Mutating a nanobody against a DUF1918 protein

The target is a DUF1918 domain-containing protein from Actinomycetes.

Target sequence: MAAKFRTKDGHTVRFGSTVWGVNRQGPFVLVKPDSAPRGWVHVVSLDGSEVRLHAPQDITLYYLLNRS

Starting nanobody, numbered sequentially like the target: EVQLVESGGGLVQPGGSLRLSCAASGVDVDTHSYGWFRQAPGKGREFVATHLNIGGVRRTNYADSVKGRFTISRDNAGNSVYLQMNSLRAEDTAVYYCLFIDYKGLGGGTPIKYWGQGTQVTVSS

All structures and binding outcomes here come from computation, and none has been measured.

The first mutant is Ile101Arg, in CDR3, where the isoleucine rests against the target's Gly48. Against the target, Ile101Arg makes for a better predicted binder. The arginine lies along target Gly48 and Ser49 and hydrogen bonds to the backbone of Asp47 and Gly48. Exposed backbone offers polar partners that isoleucine cannot use, which may explain the gain, although contacts also shift elsewhere. This mutant becomes the baseline, the best design so far and the one on which new mutations are made.

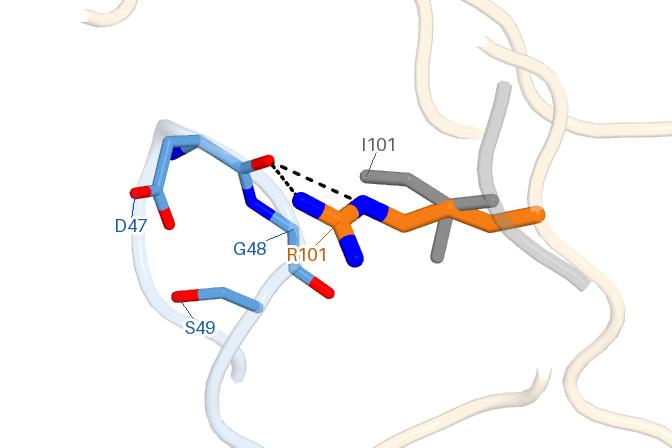
Ile101Arg beside target Asp47, Gly48 and Ser49, with the old side chain gray, the new one orange and target residues blue. These views use one predicted model apiece and draw its polar contacts as dashes; the discussion ignores those that don't recur across predictions.

Gly109Ser alters a CDR3 glycine that forms a backbone-to-backbone hydrogen bond with target Val51. With it installed, the binder is expected to prove inferior. Serine makes no lasting contact, and the bond from the binder's Leu106 backbone to target His42 also disappears. The loop probably needs a shape here that glycine adopts more easily. The baseline stays.

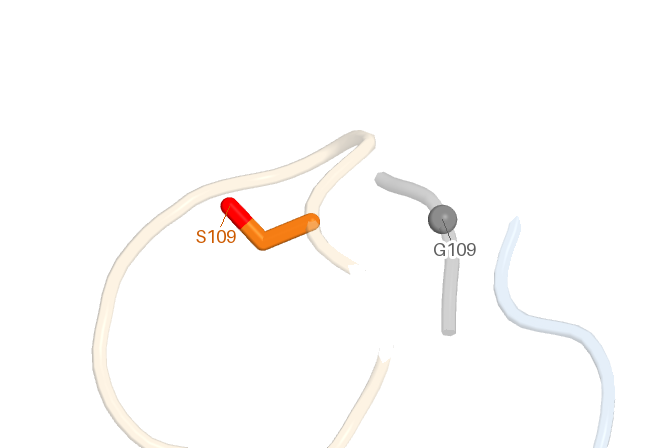
Gly109Ser, with the old binder laid onto the new pose and no target residue near enough to draw.

Lys113Gln replaces a CDR3 lysine that has no stable contact with the target. The binder bearing it outperforms the baseline in the prediction. Glutamine makes no stable contact either, so the interface does not explain the gain. The mutation is carried forward.

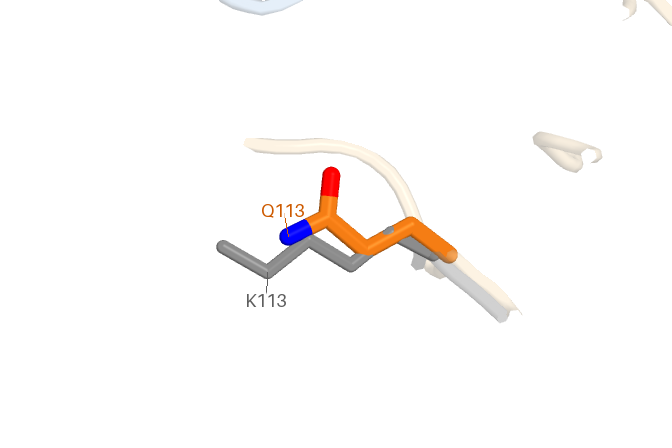
Lys113Gln, with no target residue near enough to draw.

His32Tyr/Arg59Gln changes two loops. His32, in CDR1, does not engage the target, while Arg59, in CDR2, hydrogen bonds to target Thr18 and the Gly16 backbone and leans on Val29. The pair makes for essentially unchanged predicted binding. Tyr32 stays unengaged, and Gln59 keeps the Gly16 and Val29 contacts but loses Thr18, suggesting that this bond adds little. Neither mutation is kept.

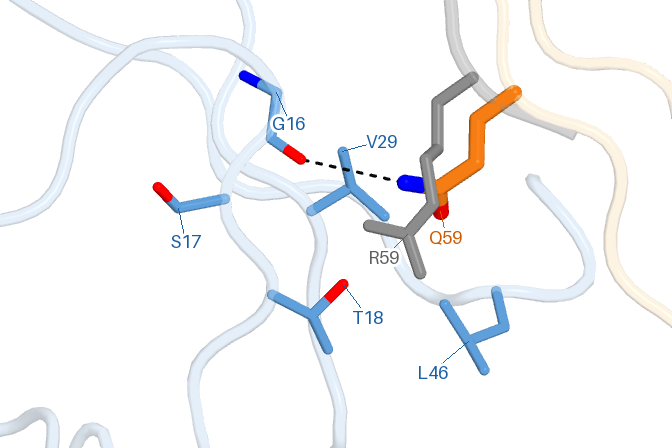
Arg59Gln near target Gly16, Thr18 and Val29.

Gly55Arg puts a long, charged side chain on a CDR2 residue that only grazes target Lys32. With it installed, the modelled binder proves inferior. The arginine lies against target Lys32, Pro33 and Asp34 and forms a salt bridge with Asp34, but it also brings its positive charge close to Lys32. That repulsion, or the loss of glycine's flexibility, may outweigh the salt bridge. The mutation is dropped.

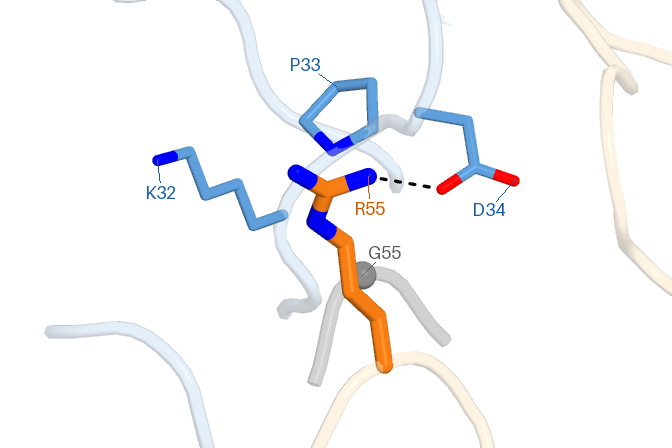
Gly55Arg beside target Lys32, Pro33 and Asp34.

Lys104Pro changes a CDR3 residue that just brushes target Asp34. The binder bearing it is predicted to fall far below the baseline. Proline makes no lasting contact, and its neighbours suffer: Gly105 loses its backbone bond to target Asp34, and Leu106 loses hold of target His42 and Val51. Proline's ring restricts the backbone and probably bends this stretch out of position. Lysine stays.

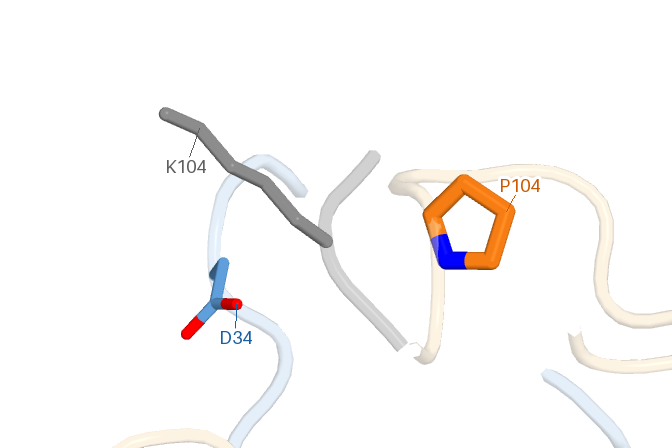
Lys104Pro near target Asp34.

Arg59Gln now comes alone, replacing the arginine that touches target Gly16, Thr18 and Val29. It makes for a binder of about the same computed strength. This time glutamine keeps only the packing against Val29, so both of the arginine's hydrogen bonds appear dispensable. The baseline is unchanged.

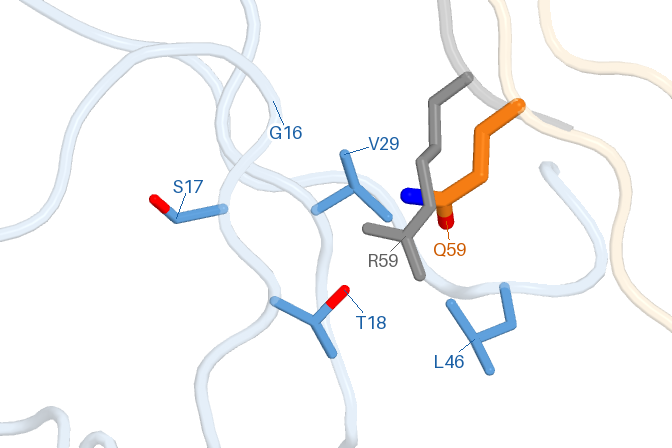
Arg59Gln near target Gly16, Thr18 and Val29.

Arg59Gln/Ile112Lys pairs the same mutation with one at a CDR3 isoleucine that has no steady partner on the target. With both installed, the binder is expected to prove equivalent. Gln59 again touches only target Val29, and Lys112 finds no partner, which probably explains why its charge matters so little. Neither is carried forward.

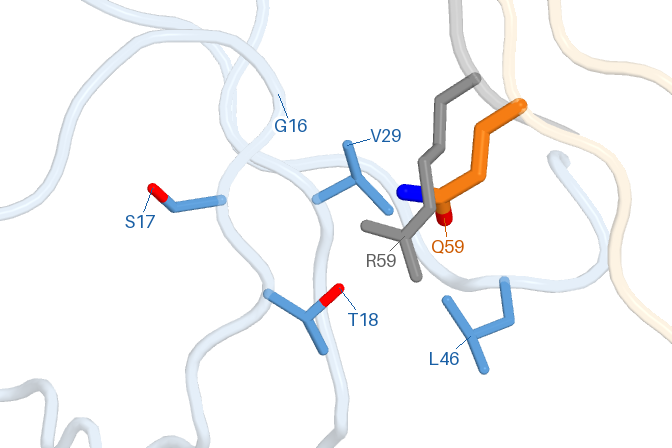
Arg59Gln, from the double mutant, near target Gly16, Thr18 and Val29.

Leu52Phe/Arg101Tyr introduces two aromatic rings. Leu52, in CDR2, sits against target Val29 and Val44, while Arg101 bonds to the target's Asp47 backbone and lies along Gly48 and Ser49. The binder bearing both outperforms the baseline in the model. Phe52 keeps the valines and also reaches target Leu46 and Gly48. Tyr101 retains the Asp47 bond and the Gly48 contact, and the binder's Thr110 gains a bond to the target's Ser49 backbone. Fuller coverage of this surface is a plausible reason, but neither mutation can be credited alone. Both enter the baseline.

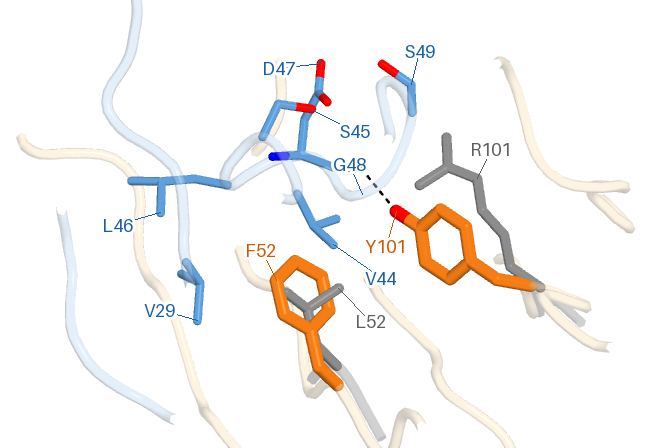
Leu52Phe/Arg101Tyr with target Val29 and the stretch from Val44 to Ser49.

Ile54Val/Gly105Leu alters a CDR2 isoleucine that touches target Val31 and a CDR3 glycine whose backbone bonds to target Asp34. Against the target, the pair makes for a far worse predicted binder. Val54 still touches Val31. Leu105, however, gives up Asp34 and settles on target Val51, while the binder's Leu106 loses both Val51 and His42. A rearranged CDR3 is the likelier cause, though the mutations are not separated. Both are discarded.

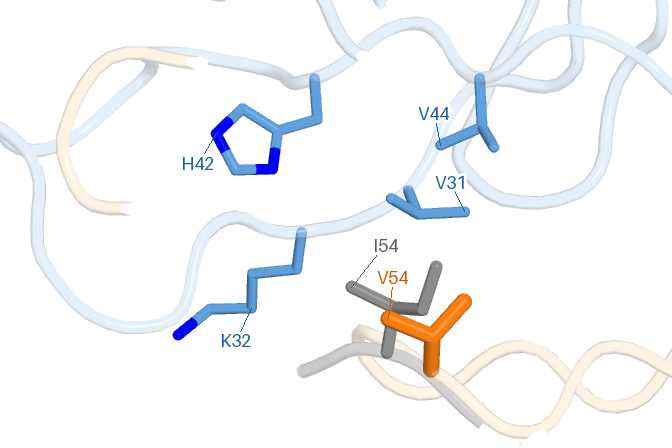
Ile54Val near target Val31 and Val44.

Phe52Leu/Ile112Lys removes the ring that touches target Val29, Val44, Leu46 and Gly48, and changes the unengaged Ile112. With these installed, the modelled binder proves roughly equivalent. Leu52 touches only Val44, Lys112 makes no stable contact, and the binder's Asn61 regains a bond to the target's Leu46 backbone. The ring's wider reach therefore seems inessential. The baseline keeps Phe52 and Ile112.

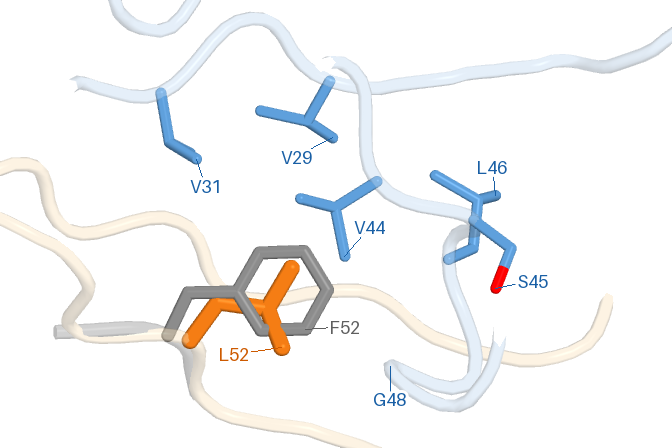
Phe52Leu near target Val29, Val44, Leu46 and Gly48.

Gly55Asp/Gly108Leu replaces two glycines. Gly55 grazes target Lys32, and Gly108, in CDR3, lightly touches target Val51, Arg52 and Leu53. The binder bearing both is predicted to underperform the baseline by a wide margin. No reliable bound arrangement emerges, so there are no new contacts to interpret and neither mutation can be singled out. Both are dropped.

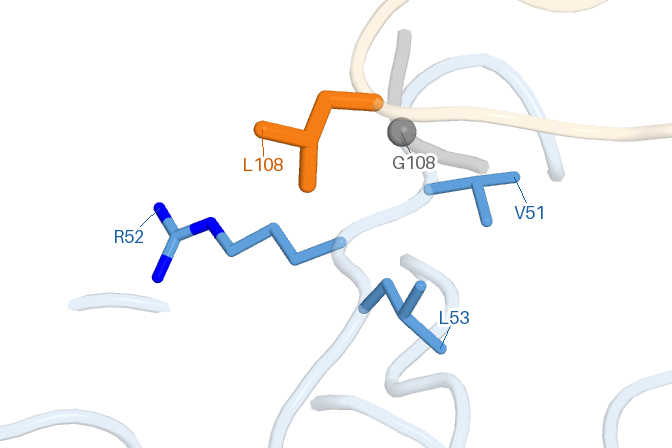
Gly108Leu, from the double mutant, near target Val51, Arg52 and Leu53.

Gly108Leu alone changes only the glycine beside target Val51, Arg52 and Leu53. It makes for a far worse binder in the prediction. Leucine merely skims Leu53, while the binder's Gly107 and Thr110 lose their bonds to target His42 and Ser49. The bulky side chain probably disturbs the loop's fit, and it could by itself account for the previous loss. Glycine stays.

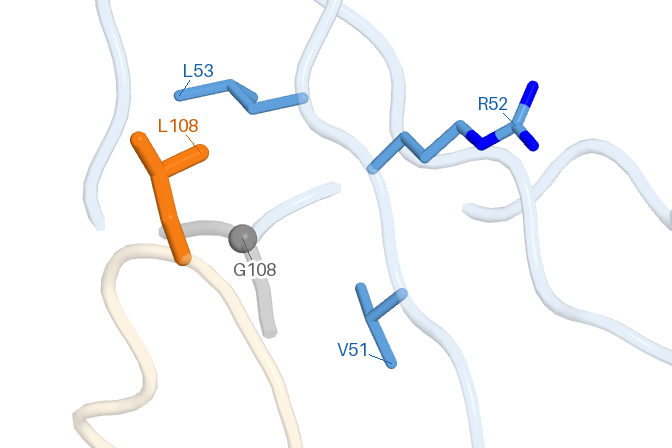
Gly108Leu near target Val51, Arg52 and Leu53.

Gly107Ser/Pro111Trp changes two CDR3 residues: the Gly107 backbone bonds to target His42, and Pro111 rests on target Ser49. With both installed, the binder is expected to prove far inferior. The model cannot place it with confidence. Losing either a flexible glycine or a rigid proline could reshape the loop, but the blame cannot be assigned. The baseline stands.

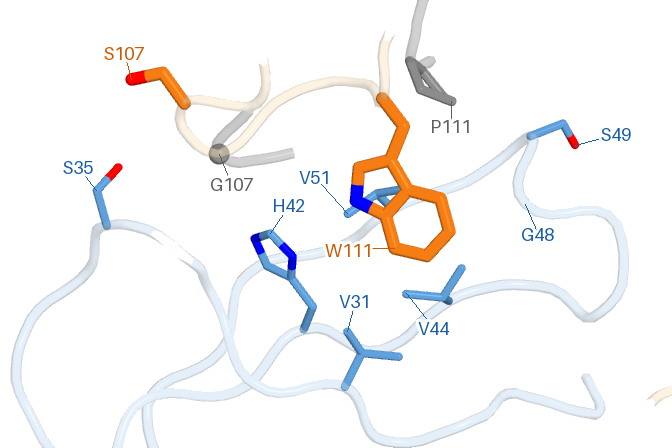
Gly107Ser/Pro111Trp near target His42, Ser49 and Val51.

Arg59Gln returns on the present baseline, where the arginine still touches target Gly16, Thr18 and Val29. The binder bearing it is computed to perform like the baseline. Glutamine again keeps only Val29, perhaps because its nonpolar stem can pack much as arginine's does. Arginine is retained.

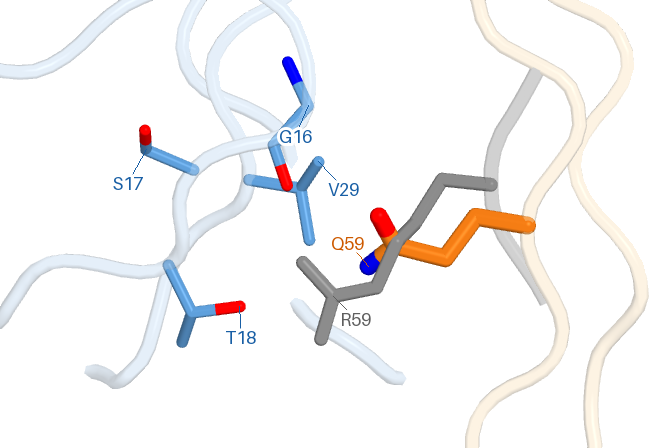
Arg59Gln near target Gly16, Thr18 and Val29.

Phe52Leu/Tyr101Ala removes both the ring against target Val29, Val44, Leu46 and Gly48 and the tyrosine touching target Asp47 and Gly48. The pair makes for little change in predicted binding. Leu52 keeps only Val44, and Ala101 has no steady contact. The binder's Asn61 bonds to the target's Leu46 backbone and its Tyr103 packs against target Gly48, which may compensate. Neither ring appears indispensable, but the baseline stays as it is.

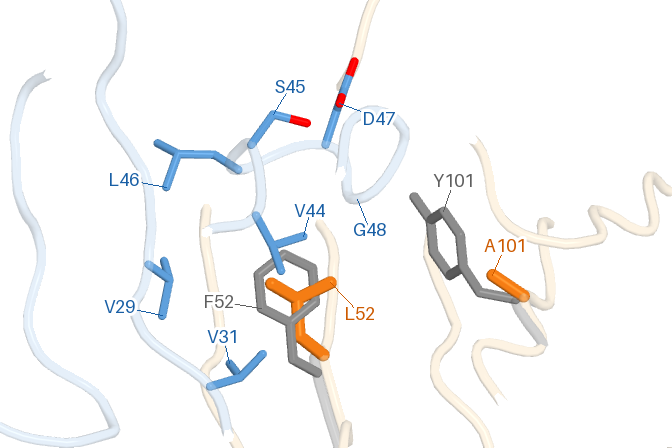
Phe52Leu/Tyr101Ala near target Val29, Val44, Asp47 and Gly48.

His32Tyr alone replaces the CDR1 histidine that has no lasting target contact. With it installed, the modelled binder proves equivalent. Tyrosine finds no partner either, as suits a position outside the interface. Histidine stays.

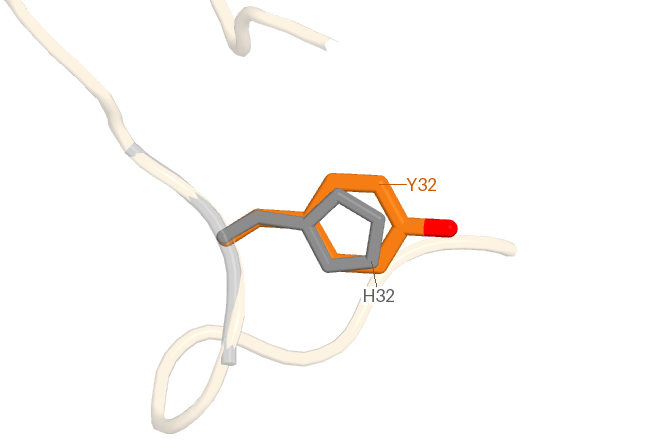
His32Tyr, with no target residue near enough to draw.

Tyr101Thr shortens the side chain that bonds to the target's Asp47 backbone and covers Gly48. The binder bearing it underperforms the baseline in the prediction. Threonine only brushes Gly48, and the binder's Thr110 loses its bond to target Ser49. Lost contacts are an incomplete explanation, since alanine is tolerated here alongside Leu52. Threonine, like the original isoleucine, branches next to the backbone, and that shape may fit poorly. Tyrosine is kept.

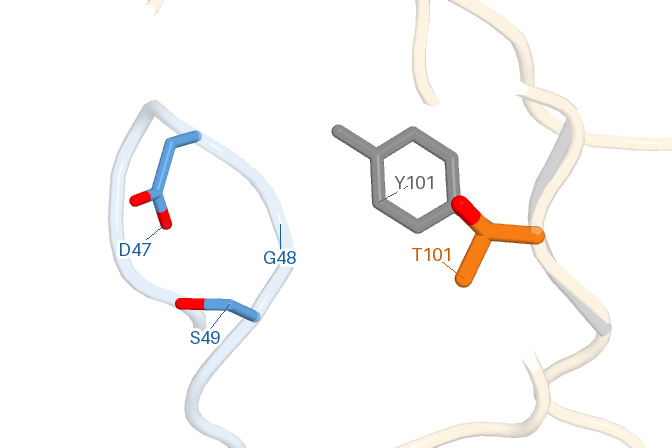
Tyr101Thr beside target Asp47, Gly48 and Ser49.

Thr50Pro/Gly109Arg changes a CDR2 threonine that bonds to the target's Leu46 backbone and touches Asp47, along with the glycine paired with target Val51. Against the target, this makes for a far worse predicted binder, with no dependable bound structure. Proline lacks threonine's hydroxyl, and position 109 has already fared badly with serine, so either mutation could be responsible. Neither is kept.

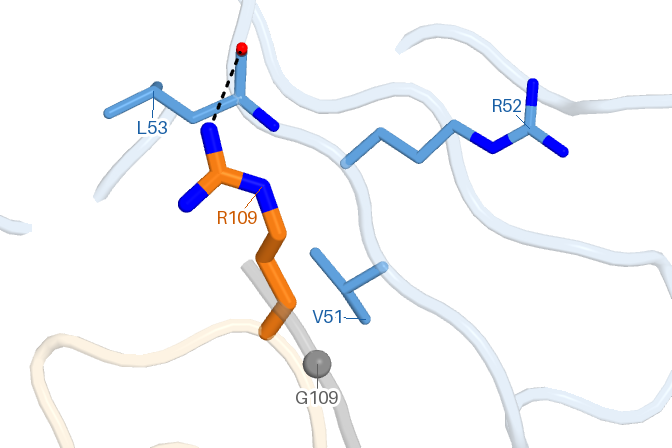
Gly109Arg near target Val51, Arg52 and Leu53.

The best design overall carries Leu52Phe/Ile101Tyr/Lys113Gln. It is predicted to bind far better than the starting nanobody, with a confidently modelled interface.

Final sequence: EVQLVESGGGLVQPGGSLRLSCAASGVDVDTHSYGWFRQAPGKGREFVATHFNIGGVRRTNYADSVKGRFTISRDNAGNSVYLQMNSLRAEDTAVYYCLFYDYKGLGGGTPIQYWGQGTQVTVSS

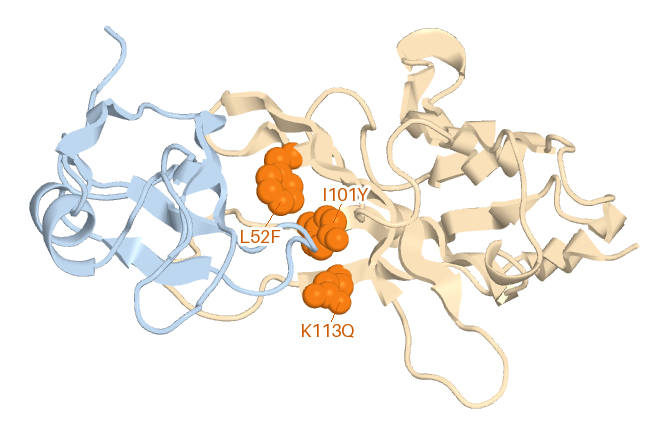
The final complex, with the target pale blue, the binder pale orange and the side chains that differ from the start as orange spheres.

For this target, the predictions favor a CDR3 that lies close and bonds through its backbone: binder Gly105 to target Asp34, Leu106 and Gly107 to His42, and Gly109 to Val51. They favor keeping glycine at binder positions 108 and 109, and probably at 105 and 107, which are changed only in pairs. Proline at 104 is best avoided.

The target's loop from Leu46 to Ser49 is held by the binder's Phe37, Phe47, Thr50, Tyr101, Tyr103, Thr110 and Pro111, through packing and hydrogen bonds to the target backbone. At binder position 101, the predictions favor tyrosine over threonine and arginine over isoleucine, although alanine is tolerated with Leu52. The target's Val29, Val31 and Val44 are covered by nonpolar side chains at binder positions 52, 54 and 57, with phenylalanine or leucine acceptable at 52.

Finally, the predictions favor glycine over arginine at binder position 55, near target Lys32, and glutamine over lysine at 113, for no visible reason. Binder positions 32, 59 and 112 accept the substitutions tried. Above all, the predictions favor leaving the shape of CDR3 intact, since every large loss involves a mutation within it.